A minibinder against signal recognition particle 19 kDa protein

The starting design is a 90-residue minibinder that lays helices 2 and 4 against its target, the signal recognition particle 19 kDa protein from TACK group archaea. None of these binders has been made or tested; all structures and outcomes are computed.

Target sequence: MRKLDKFIIWPVYFDINKTRKEGRRVPKNLAVVSPKILEVKEAADKLGLENEVNLEAHFPKMPWAKMGMLMVEKRESKEELIQDLARHLQKIKSQQAAQLAKR

Starting design: HVNLEELRALIEELVEVLVDAMKNGTGEEAAAYVFEMVQAKSIEELREMLKFAERMIKEMDGSDKKLQIAWYYLEDTVDDILVEKEDEAQ

Predicted structure:
């Protein structure tokens, strides 16, 4: 069954080094350093959510920032989706940090 | 009081700008223009723009991927700015 309604998710929503006015949508204790679009996609995939990435998208508030955007099926409220993504994104970033520390 | 015809014409222009930007690789300029135009609107105007974008997305057949992406992008931009302005008004 096709679904045309999607939420847009920007990596900046999760960026610990950005203010809410700059685009962060989660509290700092749910945020991560330097979130990348493909890491956000990985989090959505782990949640079992249908999604599509656009690597070329520029964030409107920061037009110079080609951070990409994720288009995600609507299963829950956008705020609930953002929180679920943030938790999984933290796990992904934590695993990356652990791997780098072993090197 | 809002001019619905003018708002709908603006939205269609912005969608066209976004589609053209995807074709021409001018995404930064398009994003800046869309943000500027949407940011200038009042809360009442943004509510009407959001309703129109939501309706267009629901009625879209999805055969034109660039057009579909442009509508999602525009809806998100309008919604994001509307929420921010509503929060500031409280």
């Amino acid at each position: 069954m096709r679904k045309l309604d999607k939420f847009i998710i920007w990596p900046v929503y999760f960026d610990i080094n950005k203010t809410r006015k700059e685009g962060r949508r989660v509290p700092k204790n749910l945020a991560v350093v330097s979130p990348k679009i493909l890491e956000v996609k990985e989090a959505a995939d782990k949640l079992g959510l249908e999604n599509e990435v656009n690597l070329e998208a520029h964030f409107p508030k920061m037009p110079w920032a080609k951070m990409g955007m994720l288009m995600v099926e609507k299963r829950e409220s956008k705020e609930e989706l953002i929180q679920d993504l943030a938790r999984h994104l933290q796990k992904i970033k934590s695993q990356q940090a652990a791997q780098l520390a072993k090197r | 009081h809002v001019n619905l015809e003018e708002l709908r014409a603006l939205i269609e222009e912005l969608v066209e700008v976004l589609v053209d930007a995807m074709k021409n690789g001018t995404g930064e300029e398009a994003a800046a223009y869309v943000f500027e135009m949407v940011q200038a609107k009042s809360i009442e105007e943004l509510r009407e723009m959001l309703k129109f974008a939501e309706r267009m997305i629901k009625e879209m057949d999805g055969s034109d991927k660039k057009l579909q992406i442009a509508w999602y992008y525009l809806e998100d931009t309008v919604d994001d700015i509307l929420v921010e302005k509503e929060d500031e008004a409280q």

Binder helix 2 rests on a target loop running from His58 to Trp64. On helix 4, Tyr72 and Tyr73 cover a target patch that includes Ile8, Trp10 and Met69, while Asp76, Asp80 and Glu84 form salt bridges with the target's Lys78, Arg25 and Lys61, respectively. Every mutation is in the binder, and each candidate is compared with the parent sequence, the best design so far.

Problem: Asp76 touches target Ile8, hydrogen-bonds to Trp10 and pairs with Lys78. What does Asp76Ile do?

Solution: It ranks far worse, and the binder cannot be placed reliably. A branched, nonpolar side chain probably fits poorly beside the polar groups of target Trp10 and Lys78.

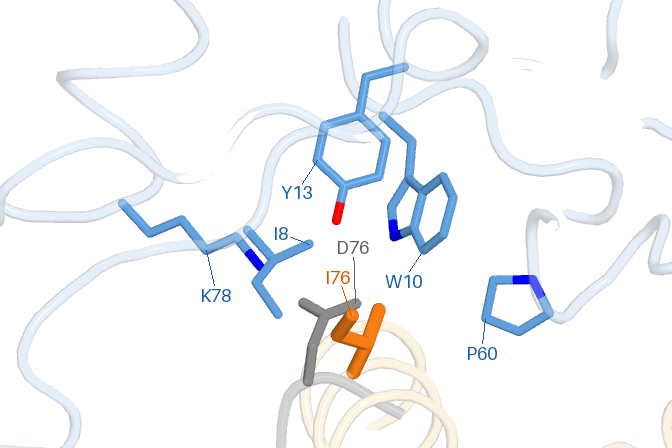
Asp76Ile, with the old side chain gray, the new one orange, and target Ile8, Trp10 and Lys78 among the blue residues. Dashes in these pictures mark polar contacts in a single prediction; the text counts only contacts that most of the models share.

Problem: Gln68 only grazes target Leu4, and Asp76 meets Ile8, Trp10 and Lys78. How does Gln68His+Asp76Ser fare?

Solution: This candidate ranks better and becomes the parent sequence. His68 still grazes target Leu4, and Ser76 keeps only the Ile8 contact. Elsewhere, Glu75 gains a salt bridge to target Lys74, and Asp80 gains packing and a hydrogen bond with target Tyr13. A small serine may let the helix settle differently, but neither mutation can be credited alone.

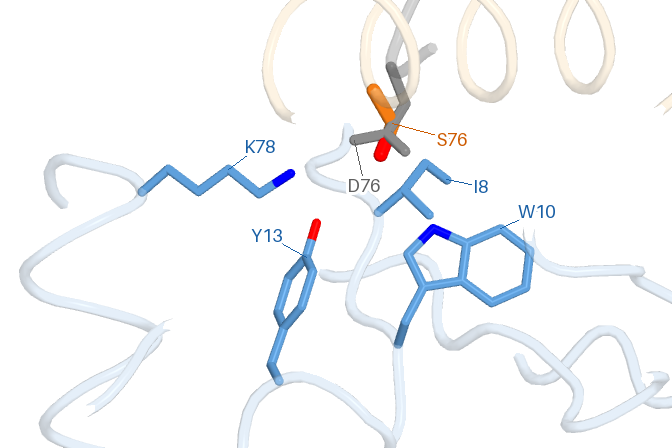
Asp76Ser beside target Ile8, Trp10, Tyr13 and Lys78.

Problem: Ala31 sits against target His58 and Pro63. Tyr72 lies along target Leu4, Asp5, Lys6 and Ile8, hydrogen-bonding to the Leu4 backbone. What follows from Ala31Asp+Tyr72Val?

Solution: The pair is far inferior by the score, with no dependable model of the complex. Burying a charge at 31 or losing reach at 72 could each be responsible.

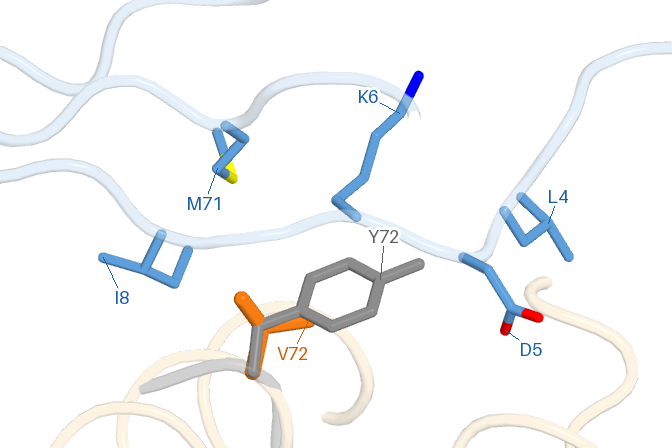
Tyr72Val, overlaid on the parent's pose, with target Leu4, Asp5, Lys6 and Ile8.

Problem: Glu28 leans on target Pro63 and Trp64. What happens with Glu28Asn?

Solution: The candidate ranks worse. Asn28 only brushes target His58, Pro63 and Trp64, suggesting that glutamate's longer chain is needed to lie against these rings.

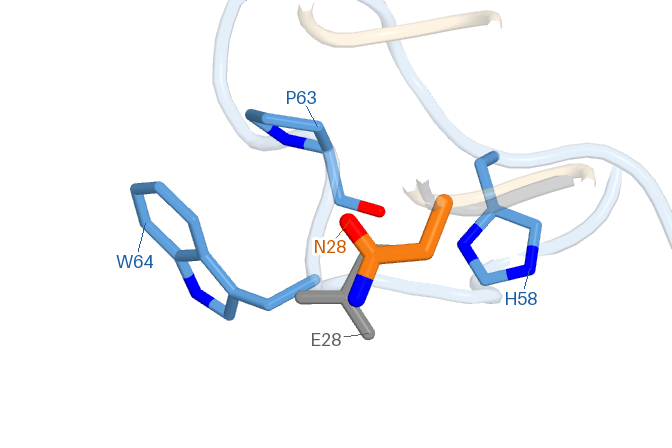
Glu28Asn near target His58, Pro63 and Trp64.

Problem: Glu84 touches target Lys21 and forms a salt bridge with Lys61. Where does Glu84Trp rank?

Solution: It ranks worse. The indole contacts both target lysines, but that apparently does not repay the lost charge pairing.

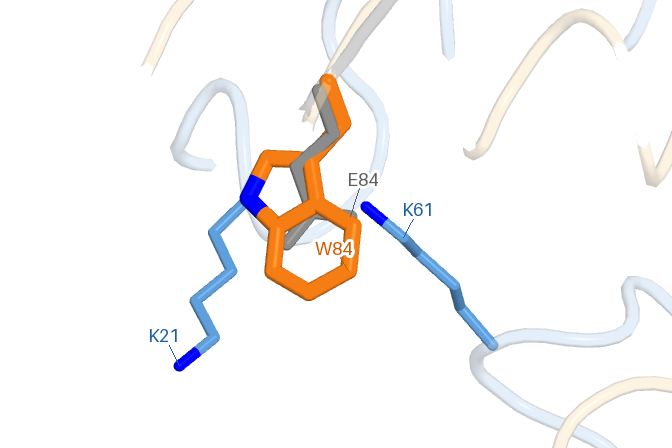
Glu84Trp with target Lys21 and Lys61.

Problem: Asp80 rests against target Tyr13, hydrogen-bonds to it and pairs with Arg25. What is the effect of Asp80Pro?

Solution: It is predicted to be very harmful, and no trustworthy arrangement emerges. Proline lacks the carboxylate for those polar bonds and probably also distorts helix 4.

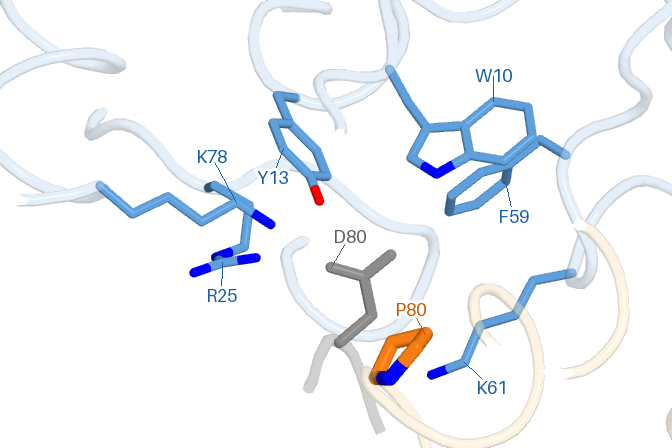
Asp80Pro among target Trp10, Tyr13, Arg25 and Phe59.

Problem: Glu28 contacts target Pro63 and Trp64, and Glu84 contacts target Lys21 and Lys61. What about Glu28Asp+Glu84Tyr?

Solution: Together they rank far worse. Asp28 touches only target His58, while Tyr84 lies against target Arg20 and Lys21 and gives up the Lys61 salt bridge. Either loss may contribute.

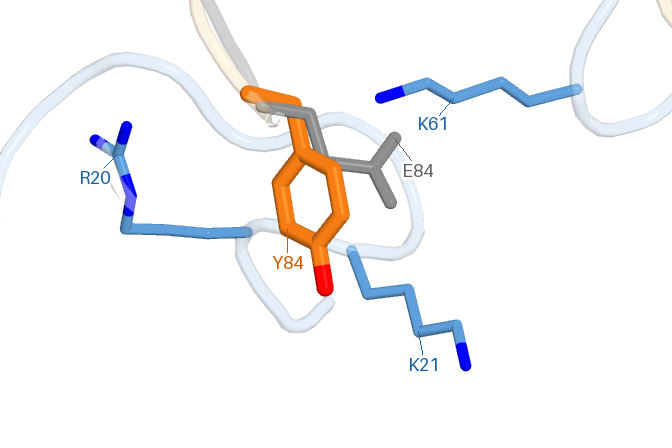
Glu84Tyr alongside target Arg20, Lys21 and Lys61.

Problem: The methyl group of Ala31 meets target His58 and Pro63. How does Ala31Thr compare?

Solution: Threonine is inferior by the score. It keeps both contacts and adds target Pro60, so lost contacts are not the explanation. The space may simply suit a smaller side chain.

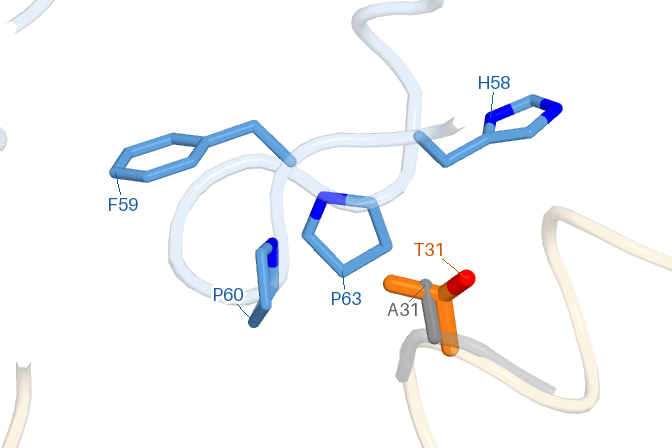
Ala31Thr facing target His58, Phe59, Pro60 and Pro63.

Problem: Phe35 lies against target Pro60 and Lys61. What comes of Phe35His?

Solution: The mutation is predicted to be helpful and joins His68 and Ser76 in the parent sequence. His35 keeps both partners, while Glu28 now also reaches target His58 and Ser76 hydrogen-bonds to target Lys78. A smaller, more polar ring may seat the loop more comfortably.

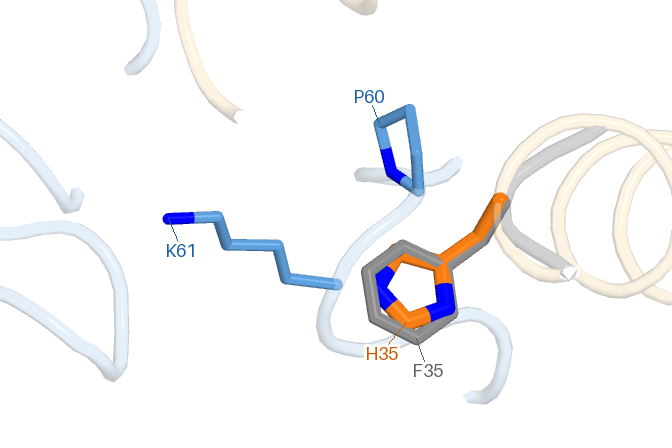
Phe35His next to target Pro60 and Lys61.

Problem: Asp80 still engages target Tyr13 and Arg25. What should we expect of Asp80Val?

Solution: It ranks far worse, leaving the binder's position uncertain. Valine disturbs a helix less than proline does, so the missing carboxylate is the likely common cause.

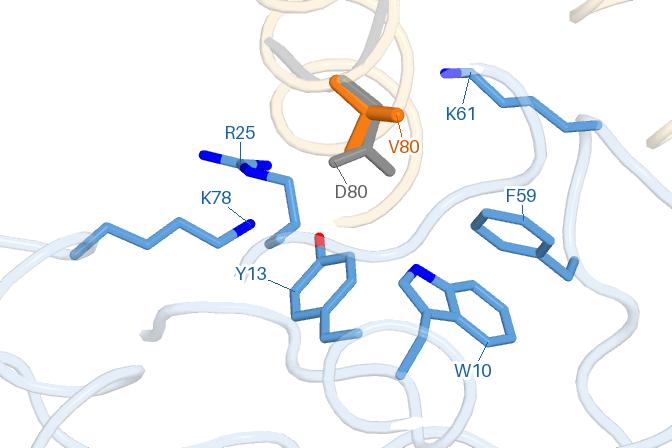
Asp80Val, overlaid on the parent's pose, with target Trp10, Tyr13 and Arg25.

Problem: Glu28 spans target His58, Pro63 and Trp64, and Glu88 forms a salt bridge with target Lys21. How does Glu28Asp+Glu88Lys turn out?

Solution: By the score it is far inferior. Asp28 retains only target His58, Lys88 puts a positive charge near target Lys21, and Ser76 loses its hydrogen bond to target Lys78. Shorter reach and repulsion are both plausible causes.

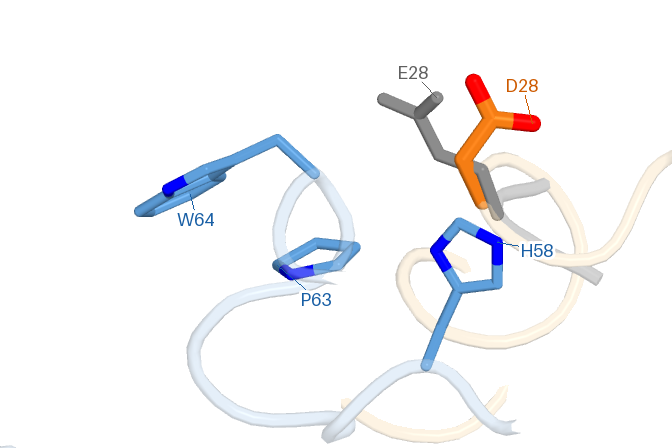
Glu28Asp beside target His58, Pro63 and Trp64.

Problem: Glu75 pairs with target Lys74. What does Glu75Trp bring?

Solution: It is predicted to be harmless, ranking about the same, and is not carried forward. Trp75 contacts target Leu4, Phe7 and Lys78. The binder's Glu54 and Ile57 also reach Leu4, and Tyr72 hydrogen-bonds to target Asp5. These gains seem to balance the lost salt bridge.

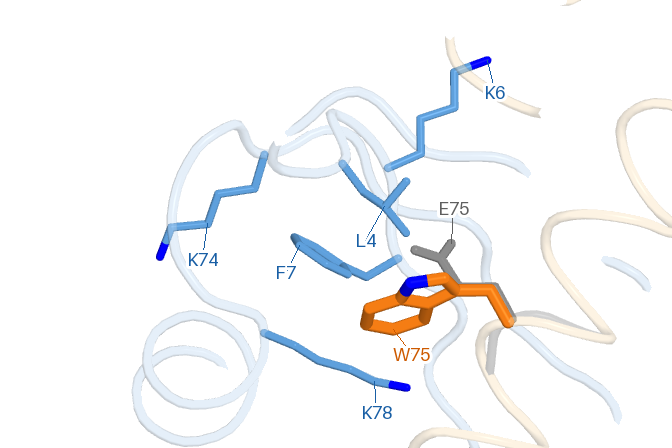
Glu75Trp among target Leu4, Phe7, Lys74 and Lys78.

Problem: Ala31 remains against target His58 and Pro63. What is the result of Ala31Leu?

Solution: The candidate ranks far worse. Leucine keeps both partners, but the binder's Glu28, Ala32 and His35 lose target His58, Pro63 and Pro60, respectively. New contacts from Tyr72 to target Met71 and from Ser76 to target Trp10 do not compensate. The extra bulk probably wedges helix 2 away from the loop.

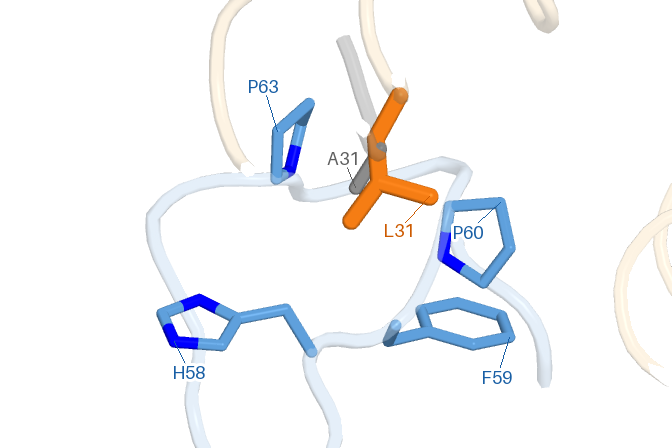
Ala31Leu with target His58, Phe59, Pro60 and Pro63.

Problem: Glu28 touches target His58, Pro63 and Trp64, and Ala32 shares Pro63. Where does Glu28Ile+Ala32Ile land?

Solution: It ranks worse. Ile32 holds on to target Pro63, but Ile28 meets only target His58, which Ala31 no longer touches. Although Ser76 gains a hydrogen bond to target Trp10, the two branched side chains may fit the loop less closely.

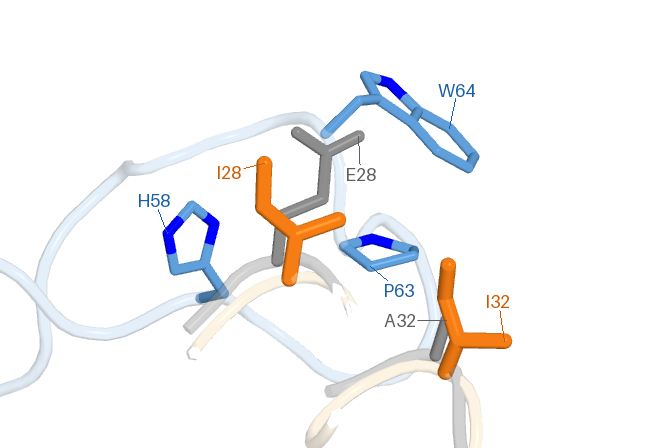
Glu28Ile+Ala32Ile near target His58, Pro63 and Trp64.

Problem: Tyr72 now rests on target Lys6 and Ile8. How does Tyr72Leu perform?

Solution: The two rank about level, and the parent sequence keeps tyrosine. Leu72 covers the same target residues plus Met71. The binder's Ile57 reaches target Leu4 and His68 hydrogen-bonds to that residue's backbone, while Glu28 loses target His58 and Ser76 its bond to target Lys78. Nonpolar coverage seems to matter more here than an aromatic ring.

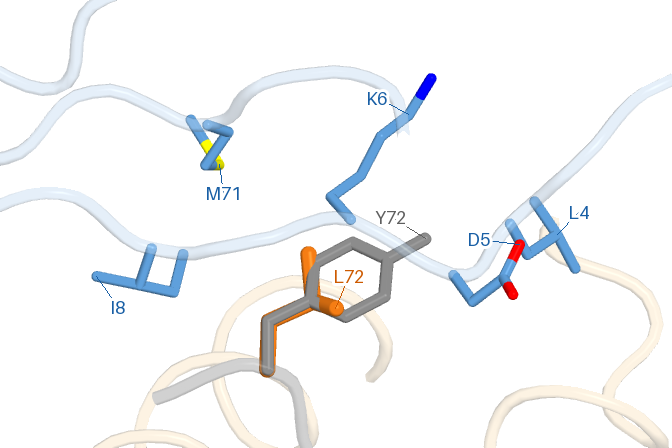
Tyr72Leu alongside target Leu4, Lys6, Ile8 and Met71.

Problem: Ile69 lightly touches target Asn54, Met69 and Met71, while Asp80 holds target Tyr13 and Arg25. What does Ile69Val+Asp80Leu do?

Solution: The combination is predicted to be very harmful and yields no reliable placement. This fits the other replacements of Asp80, though a contribution from Val69 cannot be excluded.

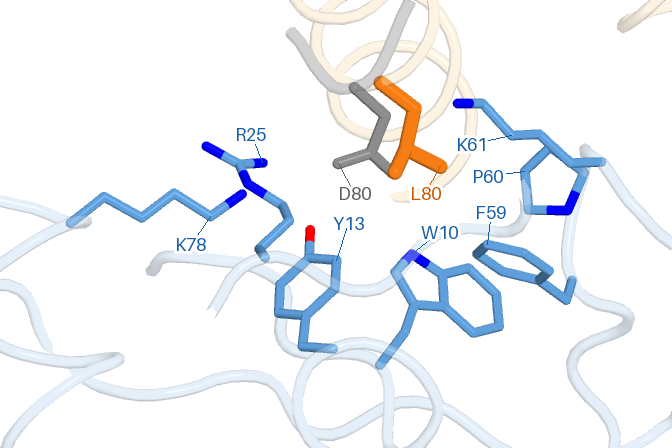
Asp80Leu among target Trp10, Tyr13, Arg25 and Phe59.

Problem: His35 contacts target Pro60 and Lys61, and Asp79 forms salt bridges with target Arg25 and Lys78. What follows from His35Asn+Asp79Phe?

Solution: This pair ranks far worse. Asn35 keeps only target Pro60, and Phe79 merely skims target Lys78. Glu75 also loses its salt bridge to target Lys74, and Asp80 its packing against target Tyr13. The lost charge pairs are a likely cost, but the mutations cannot be judged separately.

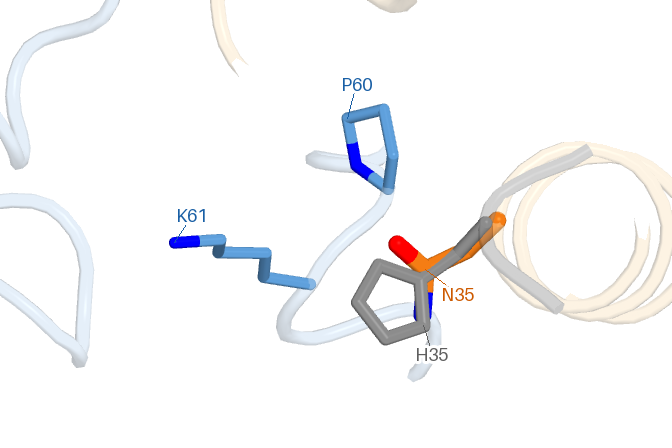
His35Asn next to target Pro60 and Lys61.

The best design overall carries Phe35His+Gln68His+Asp76Ser. It ranks far better than the start, and its interface is predicted with confidence.

Final design: HVNLEELRALIEELVEVLVDAMKNGTGEEAAAYVHEMVQAKSIEELREMLKFAERMIKEMDGSDKKLHIAWYYLESTVDDILVEKEDEAQ

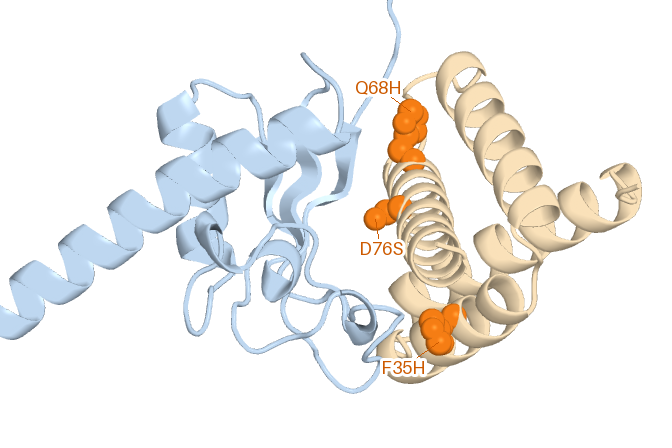
The final complex, with the target pale blue, the binder pale orange and the side chains that differ from the start as orange spheres.

What, then, does this target want? Along binder helix 4, the predictions favor acidic side chains facing a basic surface. Asp80, meeting target Tyr13 and Arg25, is the clearest case, followed by Glu84 opposite target Lys61. Asp79 and Glu88 also look worth keeping, though their evidence comes from paired mutations. Further salt bridges join Asp87 to target Arg20 and, with the charges reversed, Lys65 to target Glu52.

Tyr73 is never varied, but it covers target Trp10, Pro60 and Met69 and hydrogen-bonds to the His58 backbone. Position 76 accommodates a small polar serine, introduced together with His68, whereas isoleucine is strongly disfavored. There is more freedom at 72, which takes tyrosine or leucine, and at 75, which takes glutamate or tryptophan.

On helix 2, the predictions favor a close fit to the target loop: glutamate's reach at 28, alanine at 31 and perhaps 32, and histidine at 35. They argue against shortening residue 28, adding bulk at 31, or trading the carboxylates at 80 and 84 for nonpolar or aromatic side chains.